Researcher: The target is a polyketide cyclase from candidate division MSBL1.

Target sequence: MKVVEEKIDIYAPREKVWNYLVDQKRAEDWDPGVDHVEYLSDKRKGEGTKTLYRTKRVFGKELEFVMDIKKWKENDEIEFVDKLEDEVFGFKKIYGDWILEKLDKGTEFTWEFGFVVDSLRKRFMWPLLKYGTSKTTREAIEGLKETVEEGEHDQEG

Starting minibinder: SRVATALGTVFAKYVVVDNQVSAVQKKEKKARKKGDGPKIQKRLKRYAKRRKELEKPRSVLDAQLYALADALMDEIDAAQ

Folding the sequences together gives this model.
Amino acid sequence: MKVVEEKIDIYAPREKVWNYLVDQKRAEDWDPGVDHVEYLSDKRKGEGTKTLYRTKRVFGKELEFVMDIKKWKENDEIEFVDKLEDEVFGFKKIYGDWILEKLDKGTEFTWEFGFVVDSLRKRFMWPLLKYGTSKTTREAIEGLKETVEEGEHDQEG
Amino acid sequence: SRVATALGTVFAKYVVVDNQVSAVQKKEKKARKKGDGPKIQKRLKRYAKRRKELEKPRSVLDAQLYALADALMDEIDAAQ
Repeated sequence: MKVVEEKIDIYAPREKVWNYLVDQKRAEDWDPGVDHVEYLSDKRKGEGTKTLYRTKRVFGKELEFVMDIKKWKENDEIEFVDKLEDEVFGFKKIYGDWILEKLDKGTEFTWEFGFVVDSLRKRFMWPLLKYGTSKTTREAIEGLKETVEEGEHDQEG
Repeated sequence: SRVATALGTVFAKYVVVDNQVSAVQKKEKKARKKGDGPKIQKRLKRYAKRRKELEKPRSVLDAQLYALADALMDEIDAAQ
């Protein structure tokens, strides 16, 4: 399994960061790559929560996927699987992990992605996918940091 | 293959331009944190103009990457 990992220190309590992450509709406000979020399941918390995401265009494509939460450890970790509506560079499924660690003065947030590279298509497309995933995730976690630490002030894109 | 070679060439160019866009975006962010007076607004307009000038070739390269990636996947599928 190939991995992309991005980390950021957010100067806020772990519980505050957690609340921004689990209220997934808020991603429309903090993640510049997200265009629309919509809950598909009745439940809004815990394992089995399913949420539709539509992203802004990357490499000529808008993506739609359903995020399916697989593990929920309050204030600590969410494991999930993103099931893509249309495959991206041969991938239909992307594994995700949101991890919070308490620091002396804040929270370390880690966003980890897992990709199963089990075909020639995926192998040749991997460098593009790795680049795009790393860049968009870096932008997302920087947006999360800014939103959590200072709210919705002065950021212009 | 010819498609694979072209994809690699366009990808390298895309990364260069994309890094240039990111560098300008960093300058915009730093300037915005300094305030919103007339001098800052003039600086922000210059940065926005430069960013938009870079975003045009990045958009062309992005479309080329998409088309070449699709073509390469078709070649791989046909060879299997």

Modeller: Every structure and outcome here is computed by prediction, and no binding has been measured.

Researcher: What do F11R and N19S do, both in the binder's first helix?

Modeller: That mutant is predicted to bind worse than the starting design. Binder F11 lies against target L128 and Y131, while N19 only grazes Y131. The mutant cannot be placed reliably, so its contacts are unknown. Putting a charge where a ring meets a hydrophobic surface is the likelier problem, though the mutations are not separated.

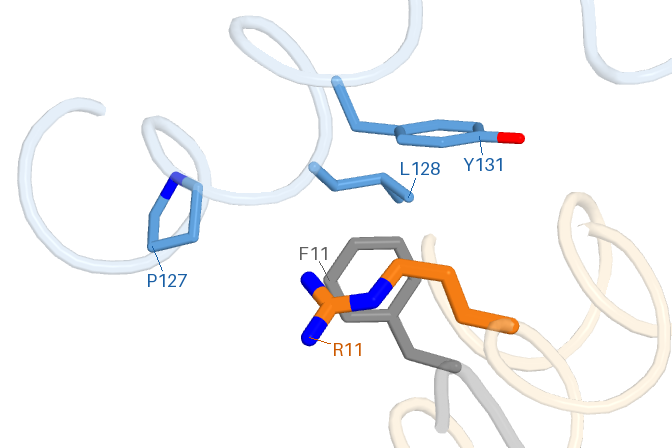
F11R near target P127, L128 and Y131, with the old side chain gray, the new one orange and the target's residues blue. These views use one predicted model apiece and draw its polar contacts as dashes; a bond that most other predictions lack is treated as absent in the text.

Researcher: What about K29H in the first helix with D77E in the second?

Modeller: It scores below the starting design. Binder K29 forms a salt bridge with target E146, and D77 forms one with target R121. Histidine is shorter than lysine and mostly neutral, so it may not sustain the pairing, whereas glutamate keeps aspartate's charge. The mutant's position is too uncertain to check this.

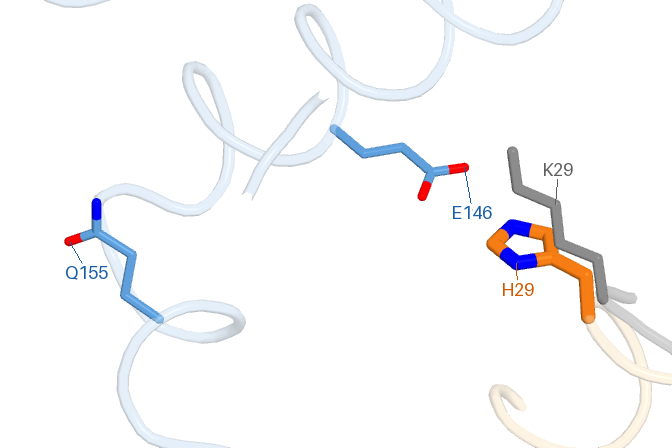
K29H with target E146 and Q155.

Researcher: And V15F with D62F, one in each helix?

Modeller: The pair is computed to be strongly unfavorable. Binder V15 rests on target Y131, and D62 touches target F59 while hydrogen bonding to the backbone of F59 and G60 in that loop. No dependable arrangement emerges for the mutant. Either ring might be too bulky for its site.

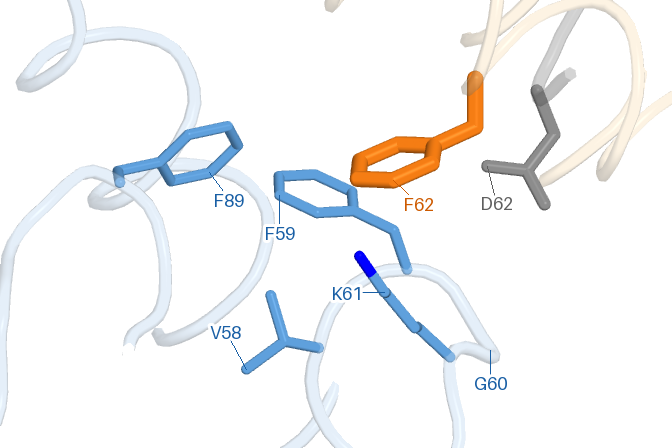
D62F beside target V58, F59, G60, K61 and F89.

Researcher: How do S59A and Y66W fare, in the second helix?

Modeller: This mutant is predicted to bind far better and becomes the running best. Binder Y66 lies against target F59 and K61. Tryptophan keeps those contacts, reaches target F89 and hydrogen bonds to the backbone of F59. Binder N19 also gains a hydrogen bond to target K135. Binder position 59 has no lasting contact in either form, so I infer that the gain comes mainly from tryptophan, whose broad ring system can span both loops and donate a hydrogen bond.

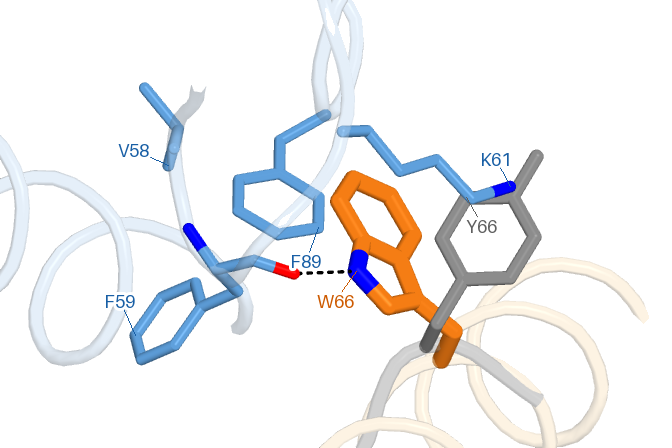
Y66W among target V58, F59, K61 and F89.

Researcher: With those carried forward, what comes of K33Q and R58S?

Modeller: The mutant scores below the running best. Binder K33, in the first helix, forms salt bridges with target E146 and E150, and neutral glutamine loses them. Position 58, in the binder's second helix, does not engage the target before or after. The lost charge pairing is the more plausible cause.

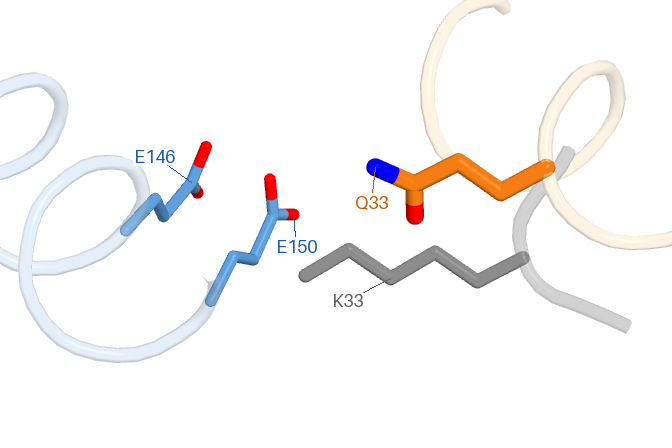
K33Q near target E146 and E150.

Researcher: Suppose the binder takes D18Y and W66V.

Modeller: Predicted binding is far worse. Binder D18 hydrogen bonds to target Y131 and pairs with the charge of K135. Tyrosine instead lies along K135 and E139, hydrogen bonding to E139. Valine at 66 only brushes target F59 and G60, giving up tryptophan's packing and backbone hydrogen bond. Binder S22 also loses its bond to K135, although L7 gains contact with target L128. Both sites are disturbed, so either could account for the drop.

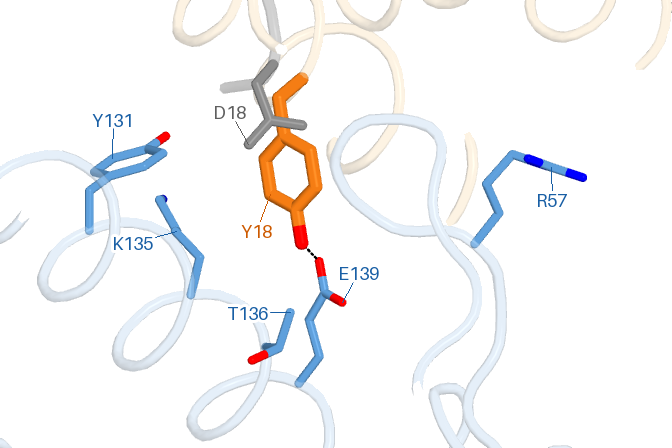
D18Y with target R57, Y131, K135, T136 and E139.

Researcher: What happens with K33N and M73Y?

Modeller: They score far below the running best, with no trustworthy placement on the target. Asparagine removes the charge that binder K33 offers target E146 and E150. Binder M73, in the second helix, nestles among target F89, R121 and M125, where a rigid tyrosine with a polar tip may fit less well than flexible methionine.

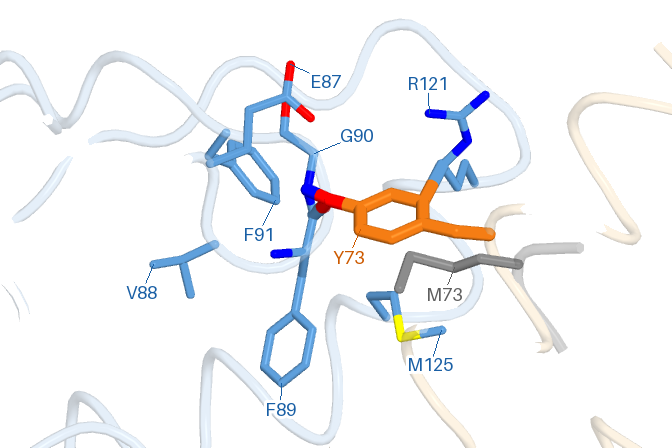
M73Y among target E87, V88, F89, G90, F91, R121 and M125.

Researcher: And L72F with D77A, toward the end of the second helix?

Modeller: That combination is computed to be very unfavorable. Binder L72 sits against target F124 and M125, and D77 pairs with target R121. Alanine cannot make that salt bridge, and phenylalanine may crowd the leucine's site. Both explanations are inferences, since the mutant's binding mode is unresolved.

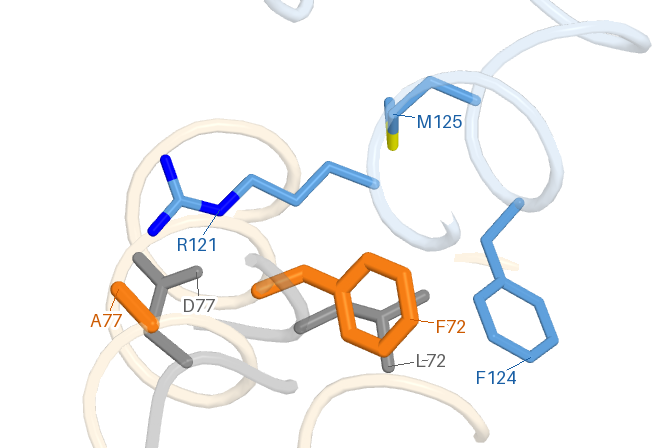
L72F and D77A beside target R121, F124 and M125.

Researcher: Where do K26R and L65I leave things?

Modeller: The mutant is predicted to bind better, and it takes over as the running best. Binder position 26, in the first helix, makes no persistent contact with either side chain. At 65, in the second, isoleucine touches target F59 just as leucine does. Binder L7 also picks up target L128. The different branching may settle the helices a little differently, but the contacts do not clearly explain the gain.

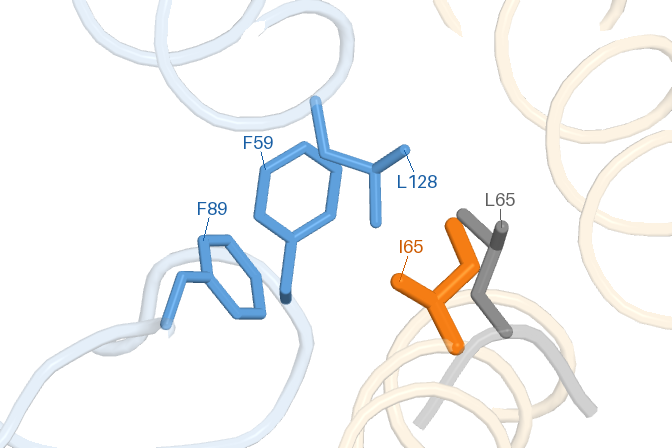
L65I with target F59, F89 and L128.

Researcher: Building on that, how about V15Y and S22E in the first helix?

Modeller: It scores below the running best. Tyrosine at binder 15 meets target Y131, as valine does. Glutamate at 22 replaces serine's hydrogen bond to target K135 with packing and a salt bridge, and binder D18 now leans on K135 too. However, the new glutamate lies near target E139. Repulsion there may offset the added attraction, and the bulk at 15 may carry its own cost.

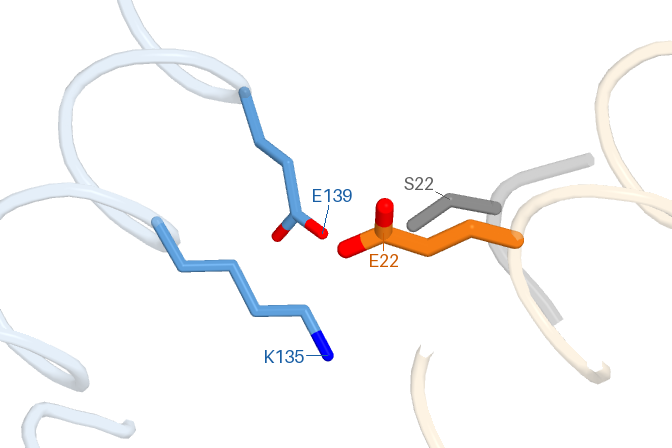
S22E near target K135 and E139.

Researcher: What do S22D and I76L give?

Modeller: Predicted binding is about the same, so the running best stays. Aspartate at binder 22 also pairs with target K135 while sitting close to E139, which may make it an even trade. In the second helix, binder I76 contacts target L120, R121 and F124, and leucine keeps only R121 and F124. Either both mutations are tolerated or their effects cancel.

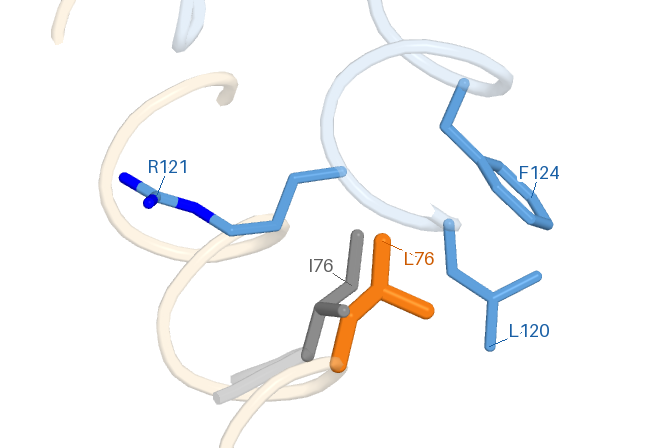
I76L beside target L120, R121 and F124.

Researcher: And A63R with D77E, both in the second helix?

Modeller: That mutant scores about level with the running best and is not kept. Binder position 63 stays clear of the target. Glutamate at 77 makes only glancing contact with target R121, where aspartate forms a salt bridge. That bridge may therefore be dispensable, which points tentatively to K29H and L72F in the earlier mutants that changed D77.

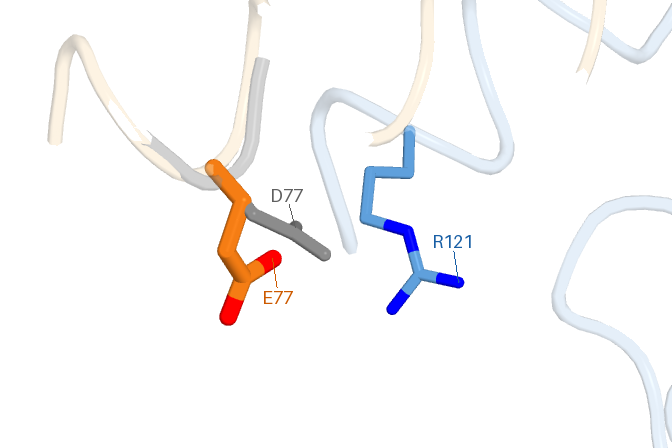
D77E with target R121.

Researcher: What is the effect of A63E and A69L, in the same helix?

Modeller: The binder is predicted to bind far worse. Position 63 again makes no regular contact. Binder A69 sits against target F89, whereas leucine meets target M125 and L128 instead. Binder L72 then loses target M125, M73 loses F89, and I76 loses L120. This suggests that the larger side chain wedges the helix away from its seat.

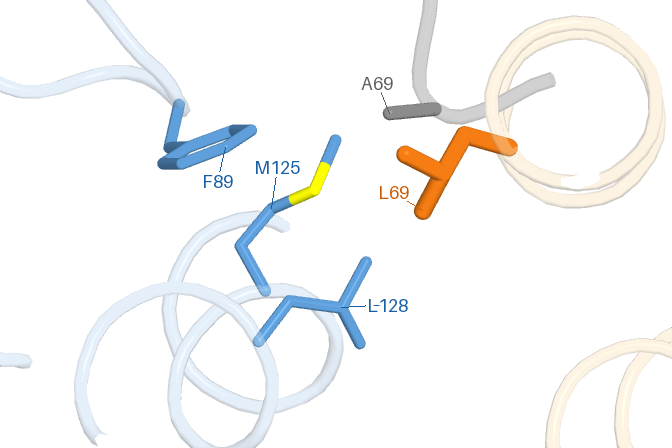
A69L among target F89, M125 and L128.

Researcher: How do Y47L and D62A compare, also in the second helix?

Modeller: They are computed to be favorable, and this mutant is the new running best. Binder position 47 is out of contact with the target either way. Alanine at 62 keeps aspartate's contact with target F59 but gives up a hydrogen bond to the G60 backbone. Alanine suits a helix and avoids placing a charge against an aromatic ring, which may outweigh that loss. Y47L could also contribute through the binder's own fold.

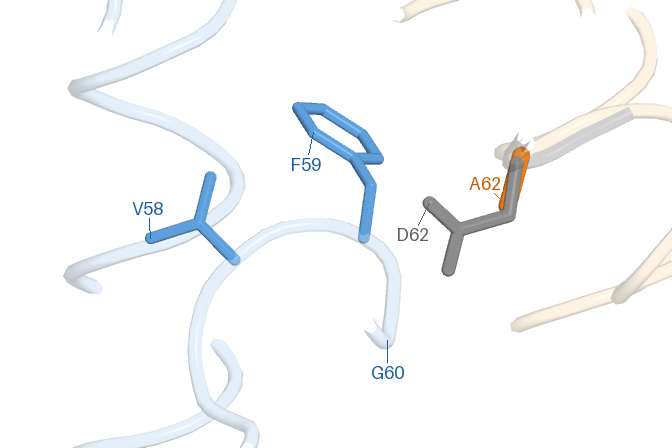
D62A beside target V58, F59 and G60.

Researcher: With those in place, what about D18L and S22A?

Modeller: The mutant scores far below the running best. Leucine at binder 18 still touches target Y131 and K135, but without aspartate's hydrogen bond and salt bridge. Alanine at 22 drops serine's bond to K135. Further off, binder K29 loses its salt bridge to target E146, and I65 loses target L128. Hydrophobic contact seems a poor substitute for polar partners around K135.

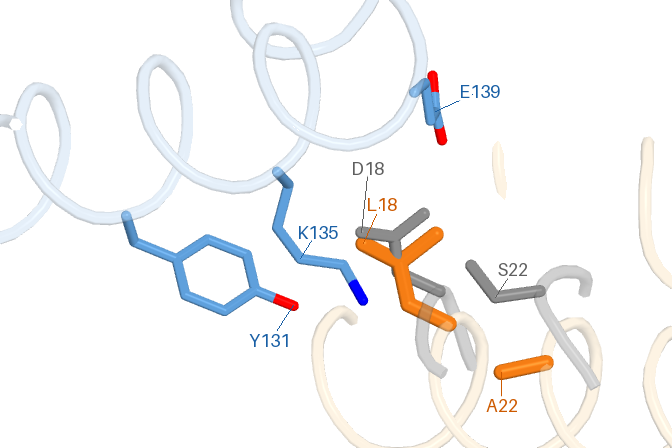
D18L and S22A with target Y131, K135 and E139.

Researcher: And F11W together with M73F?

Modeller: It is predicted to bind worse. Tryptophan at binder 11 keeps phenylalanine's contacts with target F59, L128 and Y131 and adds P127. Phenylalanine at 73 keeps methionine's neighbors and adds target G90. Yet binder I65 loses target L128, and W66 loses a hydrogen bond to the target V58 backbone. The added bulk may displace the well-fitted residues between the two sites.

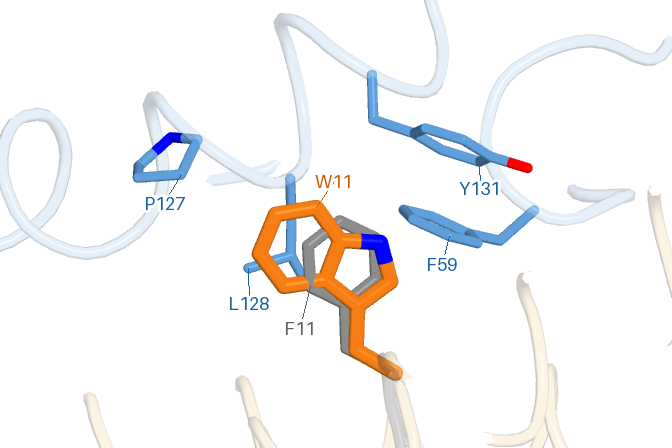
F11W among target F59, P127, L128 and Y131.

Researcher: What do N19E and M73E do?

Modeller: They are computed to be unfavorable. Binder N19 only skims target Y131 and K135, and glutamate forms a salt bridge with K135. Glutamate at 73 touches and pairs with target R121, but abandons methionine's contacts with F89 and M125. Binder I65 again loses target L128. The new charge pairs apparently do not repay the lost hydrophobic packing.

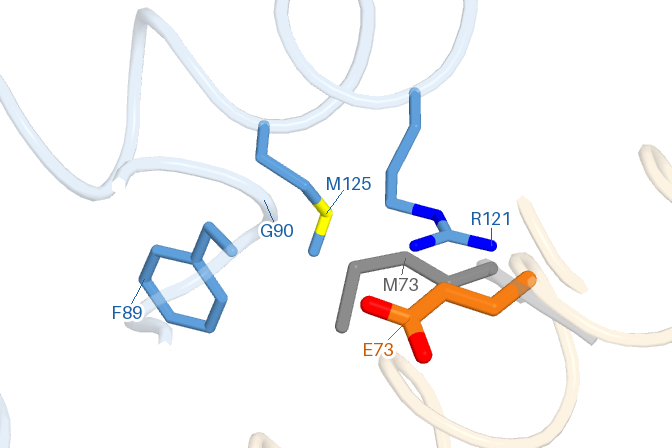
M73E with target F89, G90, R121 and M125.

Researcher: Which design comes out best overall?

Modeller: The one carrying K26R, Y47L, S59A, D62A, L65I and Y66W. It is predicted to bind far better than the start, with a confidently modelled interface.

Final sequence: SRVATALGTVFAKYVVVDNQVSAVQRKEKKARKKGDGPKIQKRLKRLAKRRKELEKPRAVLAAQIWALADALMDEIDAAQ

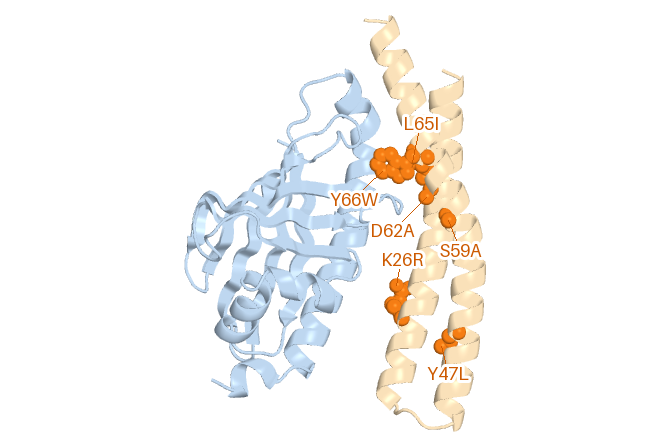
The final complex, with the target pale blue, the binder pale orange and side chains that differ from the start as orange spheres.

Researcher: What does this target want from a binder?

Modeller: The mutations come in pairs, so single-position preferences are inferences. The predictions favor a close hydrophobic fit, with binder W66 spanning target V58, F59, K61 and F89 and hydrogen bonding to the loop backbone. Around it, they favor small alanines at binder 62 and 69, isoleucine at 65, and flexible methionine at 73. Binder L72 and an aliphatic residue at 76 cover the target helix around F124, while L7, F11, Y14 and V15 cover the patch formed by target F59, L128 and Y131.

Along the polar edge, they favor binder D18 and a hydrogen-bonding residue such as S22 facing target K135, and a lysine at 29 facing target E146. Keeping K33 also looks useful, though it is not a steady contact in the final model. The bridge from binder D77 to target R121 seems less important.

The predictions discourage extra bulk at binder 11, 15, 69, 72 and 73, a large ring at 62, a small residue at 66, charges at 11 or 73, and stripping the polar groups from 18 and 22.